# Editing a minibinder against methylthioribulose-1-phosphate dehydratase

A loop histidine stands out at this site on bacterial methylthioribulose-1-phosphate dehydratase, offering a binder both a flat ring to rest against and nitrogens for hydrogen bonding. The starting design, a 73-residue minibinder, meets the surrounding surface with two helices and their connecting loop.

Target sequence: MYLNFIEKKNDFLRAARRTYESGIQTGTGGNLSVRLDDHCMLVKPSGFSYGACSEENLTVTDFSGKLMHGIYQPTRESVLHGNLYNRFPDIGGIVHVHSPYAILASLHYDQVELVTMHSALKLRESIPVIDVKTQAVEAQELYKVFHAFENNPSLSAFILRGHGIVAIGKTAEKAGQTAELIEETAMIFWEDEKMKYMKNS

Starting binder: GLTPEQAQELAELLAEIAELDVELIKLIAKYARIMKRSGDSKAAREQRKKISAQWNKIIRVDKRMQRREAEYQ

This is the structural model for those sequences.
């Protein structure tokens, strides 16, 4: 078995560029990772925007977040990615973004409904909102995330209330596309709920 | 398309990366055993340095391959 580094690196860089260009994550927020194998992941280093990811700042950690390659530090938030990779062998990429409509919907709802035909076809299930006490999901709260996937093995994302989308996929590029679709769907869901409220008030 | 010579050179670079990958897998497997046995010990930190050096080798060959691909465009 080999790590297929070139494919994984290219997936990472394409996902980073795509997510940056979509505009769903600004500044230096969010997290990106690609599974390299059963022990290691490429991660977006702390303090870098999605748009700054390049071959010059490739960062590799183990699933506990220990630096294995690179000169920049990972965020503590990447440990959630490592725990997902360890628990679910089929996950190949993870995109986390602080996108505004997903966050807004998460402040008012326990799930984001798939109100467009495209989101319903692609995602199949409403996106659960999960409550955690801190921005970095602590070990004692991981069961909430695992439970959501155990209840729905086809689930491709969840939203951390007030924090943002965590999307998964067989590749990071797929995870990024899912995050874009959820943000679009959350926007439409929010505006539709607002319109329904105004009409019924 | 690529000439036969160009295709052969790129295939040789890919084979070099595959060989480096085999060694990297062994280094990572050893790291996993060290972490299981003794946690984030001095041995674990030394093994991460060896892994990083192996990553640098792979990255160097990948960059050389990208330059050749650009030259062949």
């Amino acid at each position: 078995m080999y790590l297929n580094f070139i494919e994984k690196k290219n997936d990472f860089l394409r996902a980073a560029r795509r997510t940056y260009e979509s505009g769903i994550q600004t500044g230096t927020g969010g997290n990106l990772s690609v599974r390299l194998d059963d022990h290691c992941m490429l991660v977006k280093p702390s303090g870098f925007s999605y748009g700054a990811c390049s071959e010059e700042n490739l960062t590799v950690t183990d699933f506990s977040g220990k630096l294995m390659h690179g000169i920049y530090q990972p965020t503590r938030e990447s440990v959630l990615h490592g725990n997902l990779y360890n628990r679910f062998p089929d996950i190949g990429g993870i995109v986390h973004v602080h996108s505004p409509y997903a966050i807004l919907a998460s402040l008012h709802y326990d799930q984001v409904e798939l109100v467009t035909m495209h989101s319903a076809l692609k995602l199949r299930e409403s996106i659960p909102v999960i409550d955690v006490k801190t921005q970095a999901v602590e070990a004692q709260e991981l069961y909430k995330v695992f439970h959501a996937f155990e209840n729905n093995p086809s689930l491709s994302a969840f939203i951390l209330r007030g924090h943002g989308i965590v999307a998964i996929g067989k590749t990071a590029e797929k995870a990024g596309q899912t995050a874009e679709l959820i943000e679009e769907t959350a926007m439409i869901f929010w505006e539709d709920e607002k319109m329904k409220y105004m009409k019924n008030s | 398309g690529l000439t036969p010579e160009q295709a052969q050179e790129l295939a040789e670079l890919l084979a070099e990366i595959a060989e480096l990958d085999v060694e990297l897998i062994k280094l990572i497997a050893k790291y996993a055993r060290i972490m299981k046995r003794s946690g984030d010990s001095k041995a674990a930190r030394e093994q991460r340095k060896k892994i990083s050096a192996q990553w640098n080798k792979i990255i160097r060959v990948d960059k050389r391959m990208q330059r050749r691909e650009a030259e062949y465009q």

Nothing here is measured: every structure and outcome is a computational prediction. Each variant is built on the current lead, initially the starting design, and compared with it.

## Y31E

Y31E is predicted to be strongly deleterious. In helix 1, binder Tyr31 lies against target Met68 and Asp62 and hydrogen bonds to the latter. Glutamate removes the ring and may repel that aspartate, though the variant has no reliable placement to confirm this.

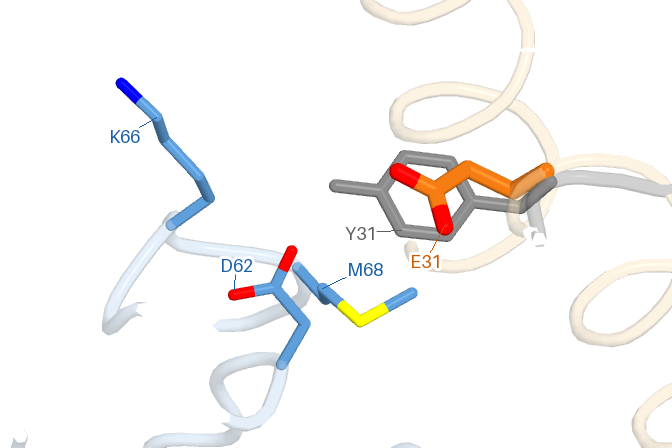
Y31E laid onto the earlier design's pose, with the old side chain gray, the new one orange and target Asp62, Lys66 and Met68 blue. The close-ups each come from a single predicted structure, whose polar contacts are dashed; the description keeps to bonds found in a majority of the models.

## Y31H, D40A and D62L

Together, Y31H, D40A and D62L are expected to reduce affinity sharply. Besides changing the ring at 31, they remove two salt-bridging groups: binder Asp40, in the loop, pairs with target Lys66, and the binder's own Asp62, in helix 2, with target Lys9. The modelled complex is uncertain, and no single edit can be blamed.

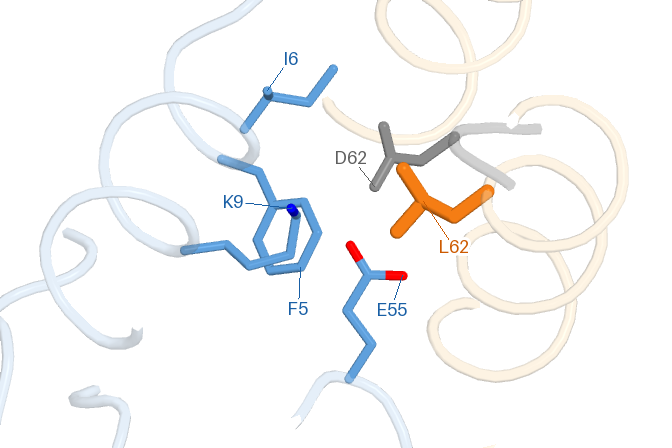
D62L beside target Phe5, Ile6, Lys9 and Glu55.

## A32L, R48Q and K63P

The combination of A32L, R48Q and K63P is predicted to be highly deleterious. In the current lead, binder Ala32 touches target His39, Arg48 meets the target's Lys66 to Met68 stretch, and Lys63 pairs with target Glu56. No dependable complex emerges. Proline could distort helix 2, but its effect is not isolated.

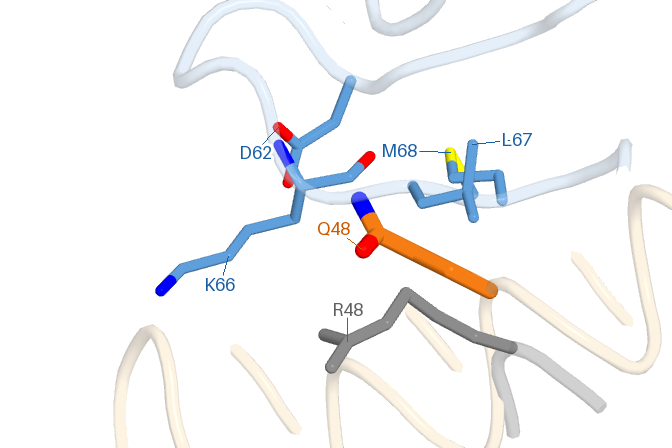
R48Q laid onto the earlier pose, with target Asp62, Lys66, Leu67 and Met68.

## Y31K

A large loss of affinity is expected from Y31K. Lysine could in principle pair with target Asp62, yet the binder cannot be placed with confidence. Since both charges fare badly, a flexible, charged chain seems a poor substitute for the ring against target Met68.

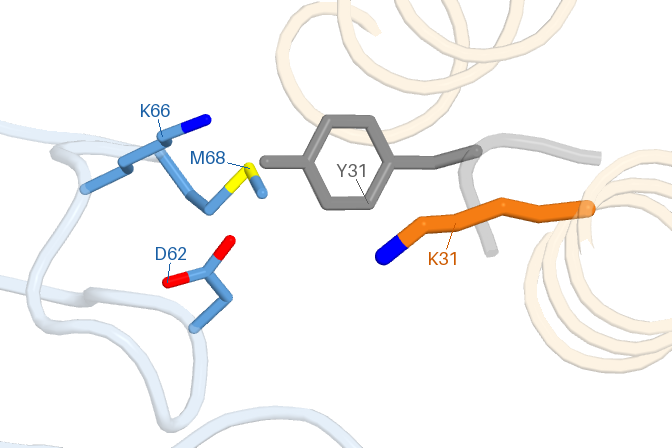
Y31K near target Asp62, Lys66 and Met68.

## W55H

W55H is predicted to be severely deleterious. From helix 2, binder Trp55 rests on target Phe5, Leu36, Val60 and His69. Histidine ends up elsewhere, bonding to the backbone of target Ser46 and touching Gly47 and Phe48. The small polar ring probably cannot hold the largely hydrophobic original patch.

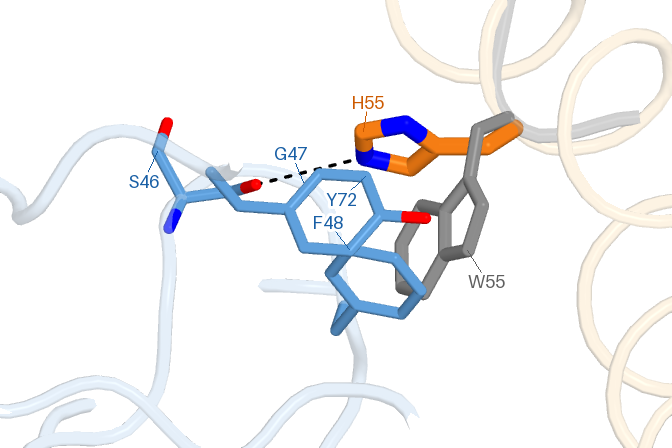
W55H with the old binder laid onto the new pose, beside target Ser46, Gly47, Phe48 and Tyr72.

## A32Q, S52Q and D62Y

Combining A32Q, S52Q and D62Y is expected to reduce affinity greatly. All three enlarge interface residues: binder Ala32 by target His39, Ser52 at its hydrogen bond to target His69, and Asp62 at its salt bridge to target Lys9. Crowding or lost charge pairing may contribute, but the geometry is too uncertain to tell.

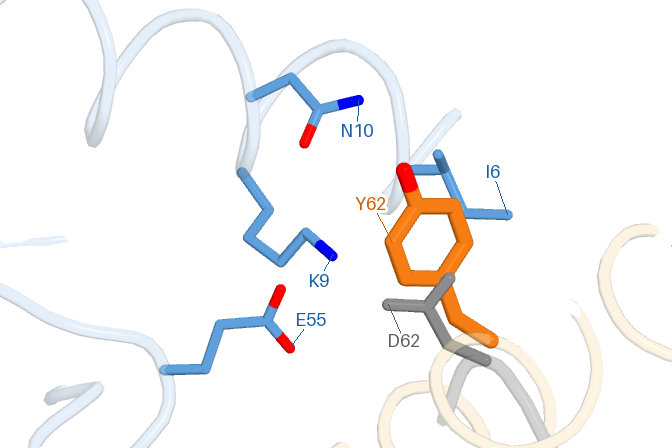
D62Y laid onto the earlier pose, with target Ile6, Lys9, Asn10 and Glu55.

## D21F

D21F is predicted to be beneficial, and this variant becomes the current lead. In helix 1, binder Asp21 touches only target Tyr2, whereas phenylalanine reaches Met1, Tyr2 and Phe5. Covering these nonpolar side chains plausibly explains the gain.

Contacts shift elsewhere too. Binder Asn56 gains a hydrogen bond to target His69 and binder Asp62 one to target Tyr2, while binder Arg48 lets go of target Leu67 and Met68.

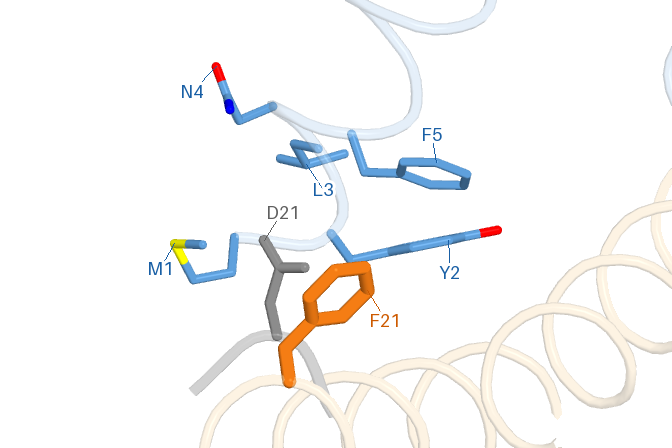
D21F beside target Met1, Tyr2, Leu3, Asn4 and Phe5.

## N56D

The predicted effect of N56D is neutral, so it is not kept. Asparagine and aspartate at this helix 2 position both hydrogen bond to target His69, and the added charge brings no apparent advantage.

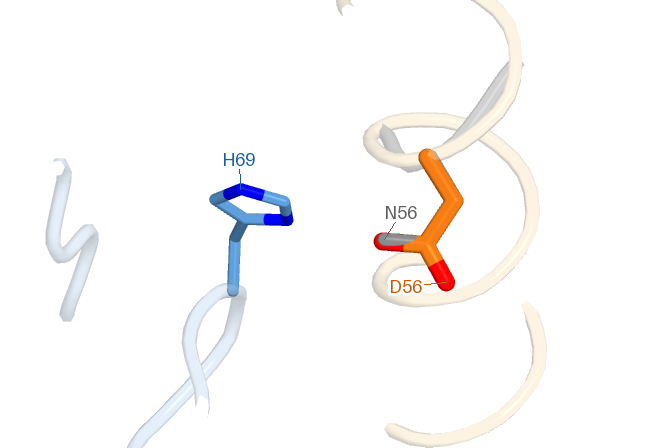
N56D next to target His69.

## S52N

S52N is expected to leave affinity about the same. Binder residue 52 keeps its backbone hydrogen bond with target Met68, and asparagine adds bonds to target His69 and the Gly70 backbone. Binder Asn56 loses its own bond to His69, perhaps offsetting the gain. Serine stays.

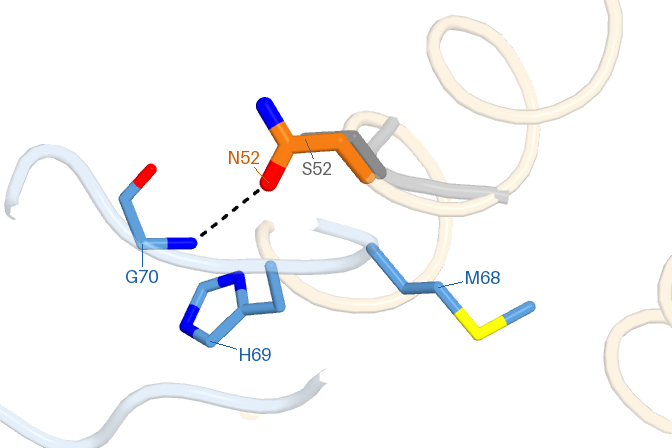
S52N with target Met68, His69 and Gly70.

## D62W

D62W is predicted to be deleterious. Tryptophan spreads across target Tyr2, Phe5, Ile6, Lys9, Glu55 and Leu58, but gives up the salt bridge to Lys9 and the hydrogen bond to Tyr2. Binder Trp55 also loses touch with target Leu36. Broader contact apparently does not repay these losses.

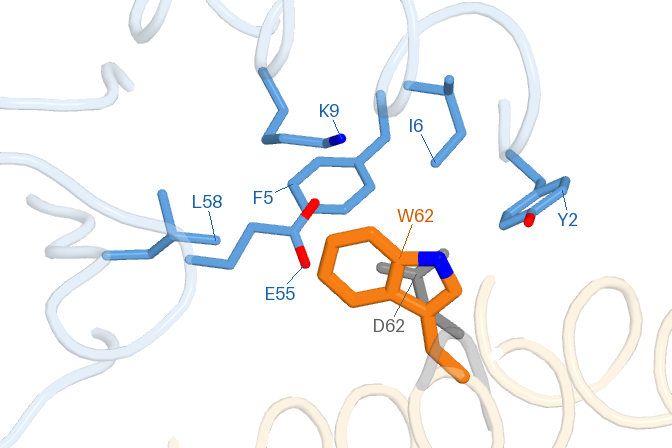
D62W among target Tyr2, Phe5, Ile6, Lys9, Glu55 and Leu58.

## I28H

I28H comes out neutral in the prediction and is not carried forward. Either side chain at this helix 1 position leans on target His39. Binder Tyr31 loses its contacts with target Asp62 and Met68, possibly balanced by binder Ser52 settling against Met68 and Trp55 reaching target Cys40.

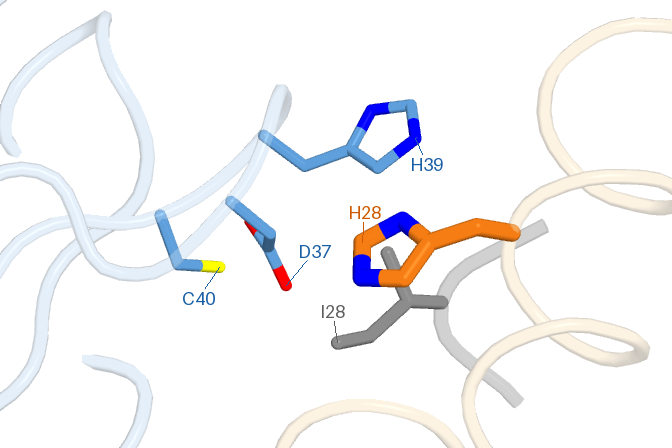
I28H near target Asp37, His39 and Cys40.

## F21M, D62E and K63H

As a set, F21M, D62E and K63H are expected to reduce affinity. Binder Met21 keeps target Tyr2 and Phe5 but misses Met1, and His63 gives up the salt bridge to target Glu56. Binder Glu62 reproduces the aspartate's contacts, which makes the other two edits likelier causes, although none is tested alone.

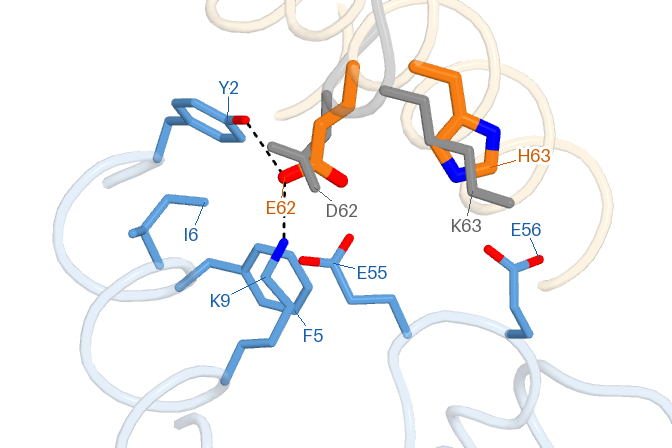
D62E and K63H with target Tyr2, Phe5, Ile6, Lys9, Glu55 and Glu56.

## L14D, A32L and Q66E

The variant carrying L14D, A32L and Q66E is predicted to be strongly deleterious. It puts a charge where binder Leu14 meets target Tyr2, adds bulk where Ala32 grazes target His39, and places an acid where Gln66 bonds to target Glu55. Any of these could hurt, and there is no trustworthy structure to inspect.

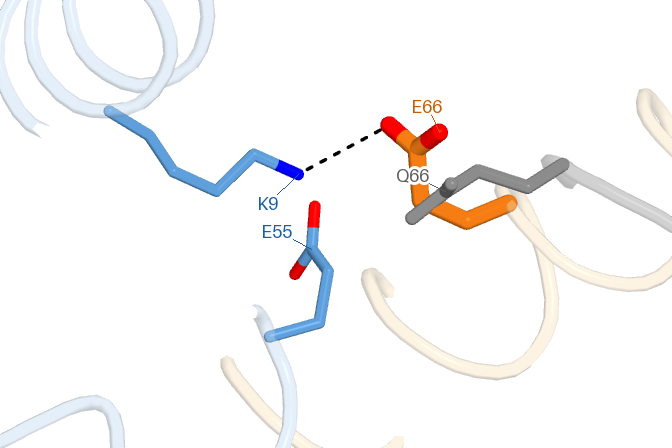
Q66E beside target Lys9 and Glu55.

## Y31F

Y31F is expected to reduce affinity substantially. Only a hydroxyl disappears, but the bond to target Asp62 goes with it, and the ring no longer holds a stable contact. Binder Trp55 also slips off target His69. A polar group may help seat the ring at 31, although the neutral I28H variant suggests that this particular bond is dispensable.

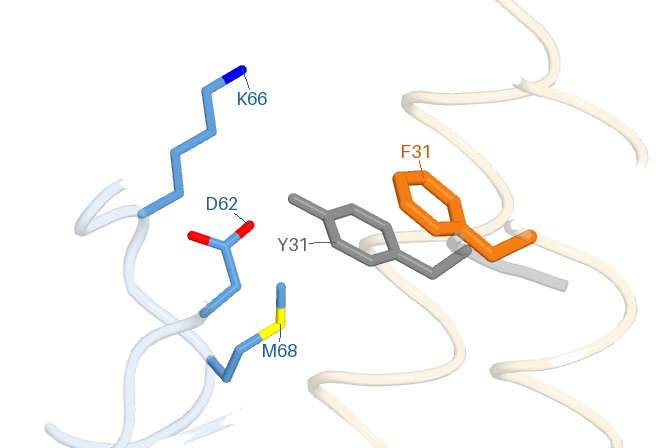
Y31F near target Asp62, Lys66 and Met68.

## F21E, Y31H and W55F

Made together, F21E, Y31H and W55F are expected to enhance affinity, and all three pass into the current lead. Binder Glu21 trades the ring's contacts for packing against target Leu3 and Asn4, plus hydrogen bonds to the backbone of Asn4 and Phe5. A carboxylate is well suited to the exposed backbone NH groups typical of a helix's start.

Binder His31 touches target Met68 without bonding to target Asp62, and binder Phe55 covers the same patch as tryptophan. Along helix 1, Ile17, Leu24 and Ile25 gain contacts with target Ile6, Leu3 and Tyr2, respectively, while Leu14 and Ile17 leave Tyr2. The benefit cannot be assigned to any one edit.

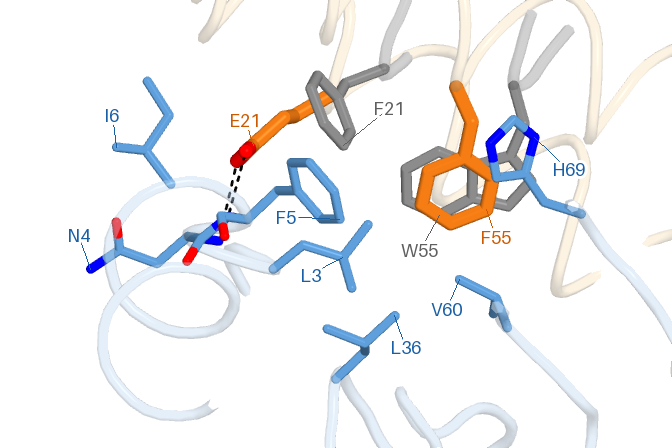
W55F and F21E with target Leu3, Asn4, Phe5, Ile6, Leu36, Val60 and His69.

## E21N, D62E and Q66N

E21N, D62E and Q66N are jointly predicted to be deleterious. Binder Asn21 keeps the bond to the target's Phe5 backbone but loses Asn4, while binder Asn66 no longer bonds to target Glu55. Binder Glu62 preserves the salt bridge to target Lys9, so shorter reach at 21 and 66 is a plausible explanation.

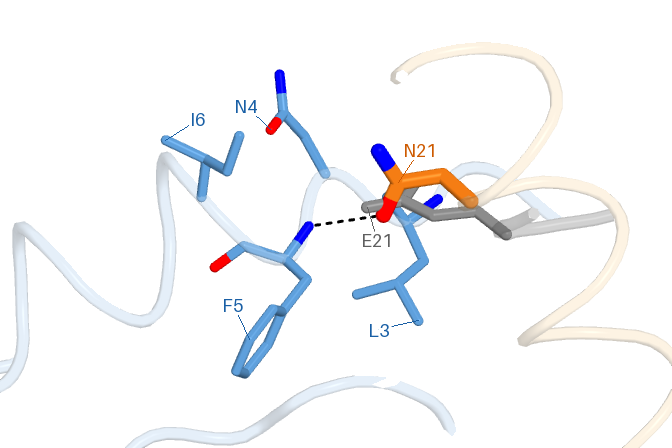
E21N beside target Leu3, Asn4, Phe5 and Ile6.

## S52H

S52H is predicted to be neutral, and the current lead stands. Like serine, histidine bonds to target His69, and it adds hydrogen bonds with the backbone of target Met68 and Gly70. The contacts do not explain why this brings no gain.

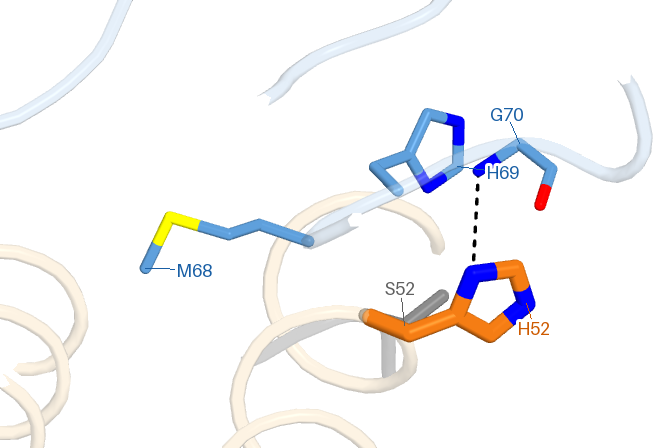
S52H with target Met68, His69 and Gly70.

## The resulting design

The best design overall differs from the start by D21E, Y31H and W55F. Its interface is modelled with confidence, and the edits together are expected to enhance affinity greatly over the starting design.

Final binder: GLTPEQAQELAELLAEIAELEVELIKLIAKHARIMKRSGDSKAAREQRKKISAQFNKIIRVDKRMQRREAEYQ

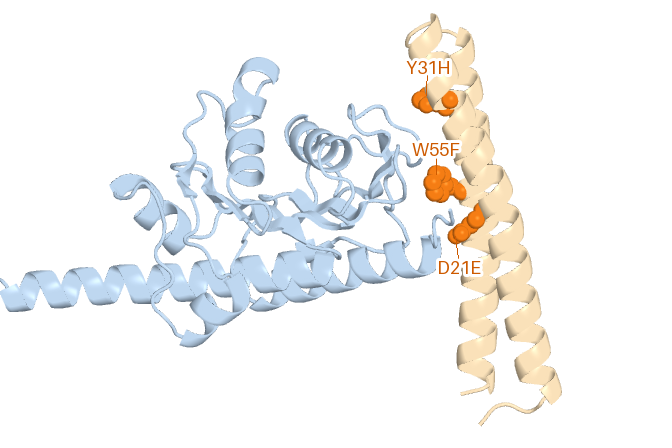
The whole final complex, with the target pale blue, the binder pale orange and side chains that differ from the start as orange spheres.

## What this target wants from a binder

The predictions favor a hydrophobic aromatic ring at binder position 55, tryptophan or phenylalanine, against target Phe5, Leu36, Val60 and His69. Position 21 does best when it engages the target's N-terminal segment, with phenylalanine covering side chains or, in the final combination, glutamate bonding to the backbone. At 31, they favor a ring with a polar group beside target Met68: tyrosine, or histidine alongside binder Glu21 and Phe55.

Around this core, the favored designs keep binder Asp40, Asp62, Lys63 and Gln66 paired with target Lys66, Lys9, Glu56 and Glu55, respectively, though most of that evidence comes from combined edits. Binder positions 28, 52 and 56 tolerate the single edits tried, without predicted gain.

The predictions argue against histidine at 55, against glutamate, lysine or phenylalanine at 31, and against trading the acid at 62 for hydrophobic bulk. Larger residues at 32 and proline in helix 2 are also suspect, but appear only in combinations. Extra contacts alone are no guarantee of better predicted affinity.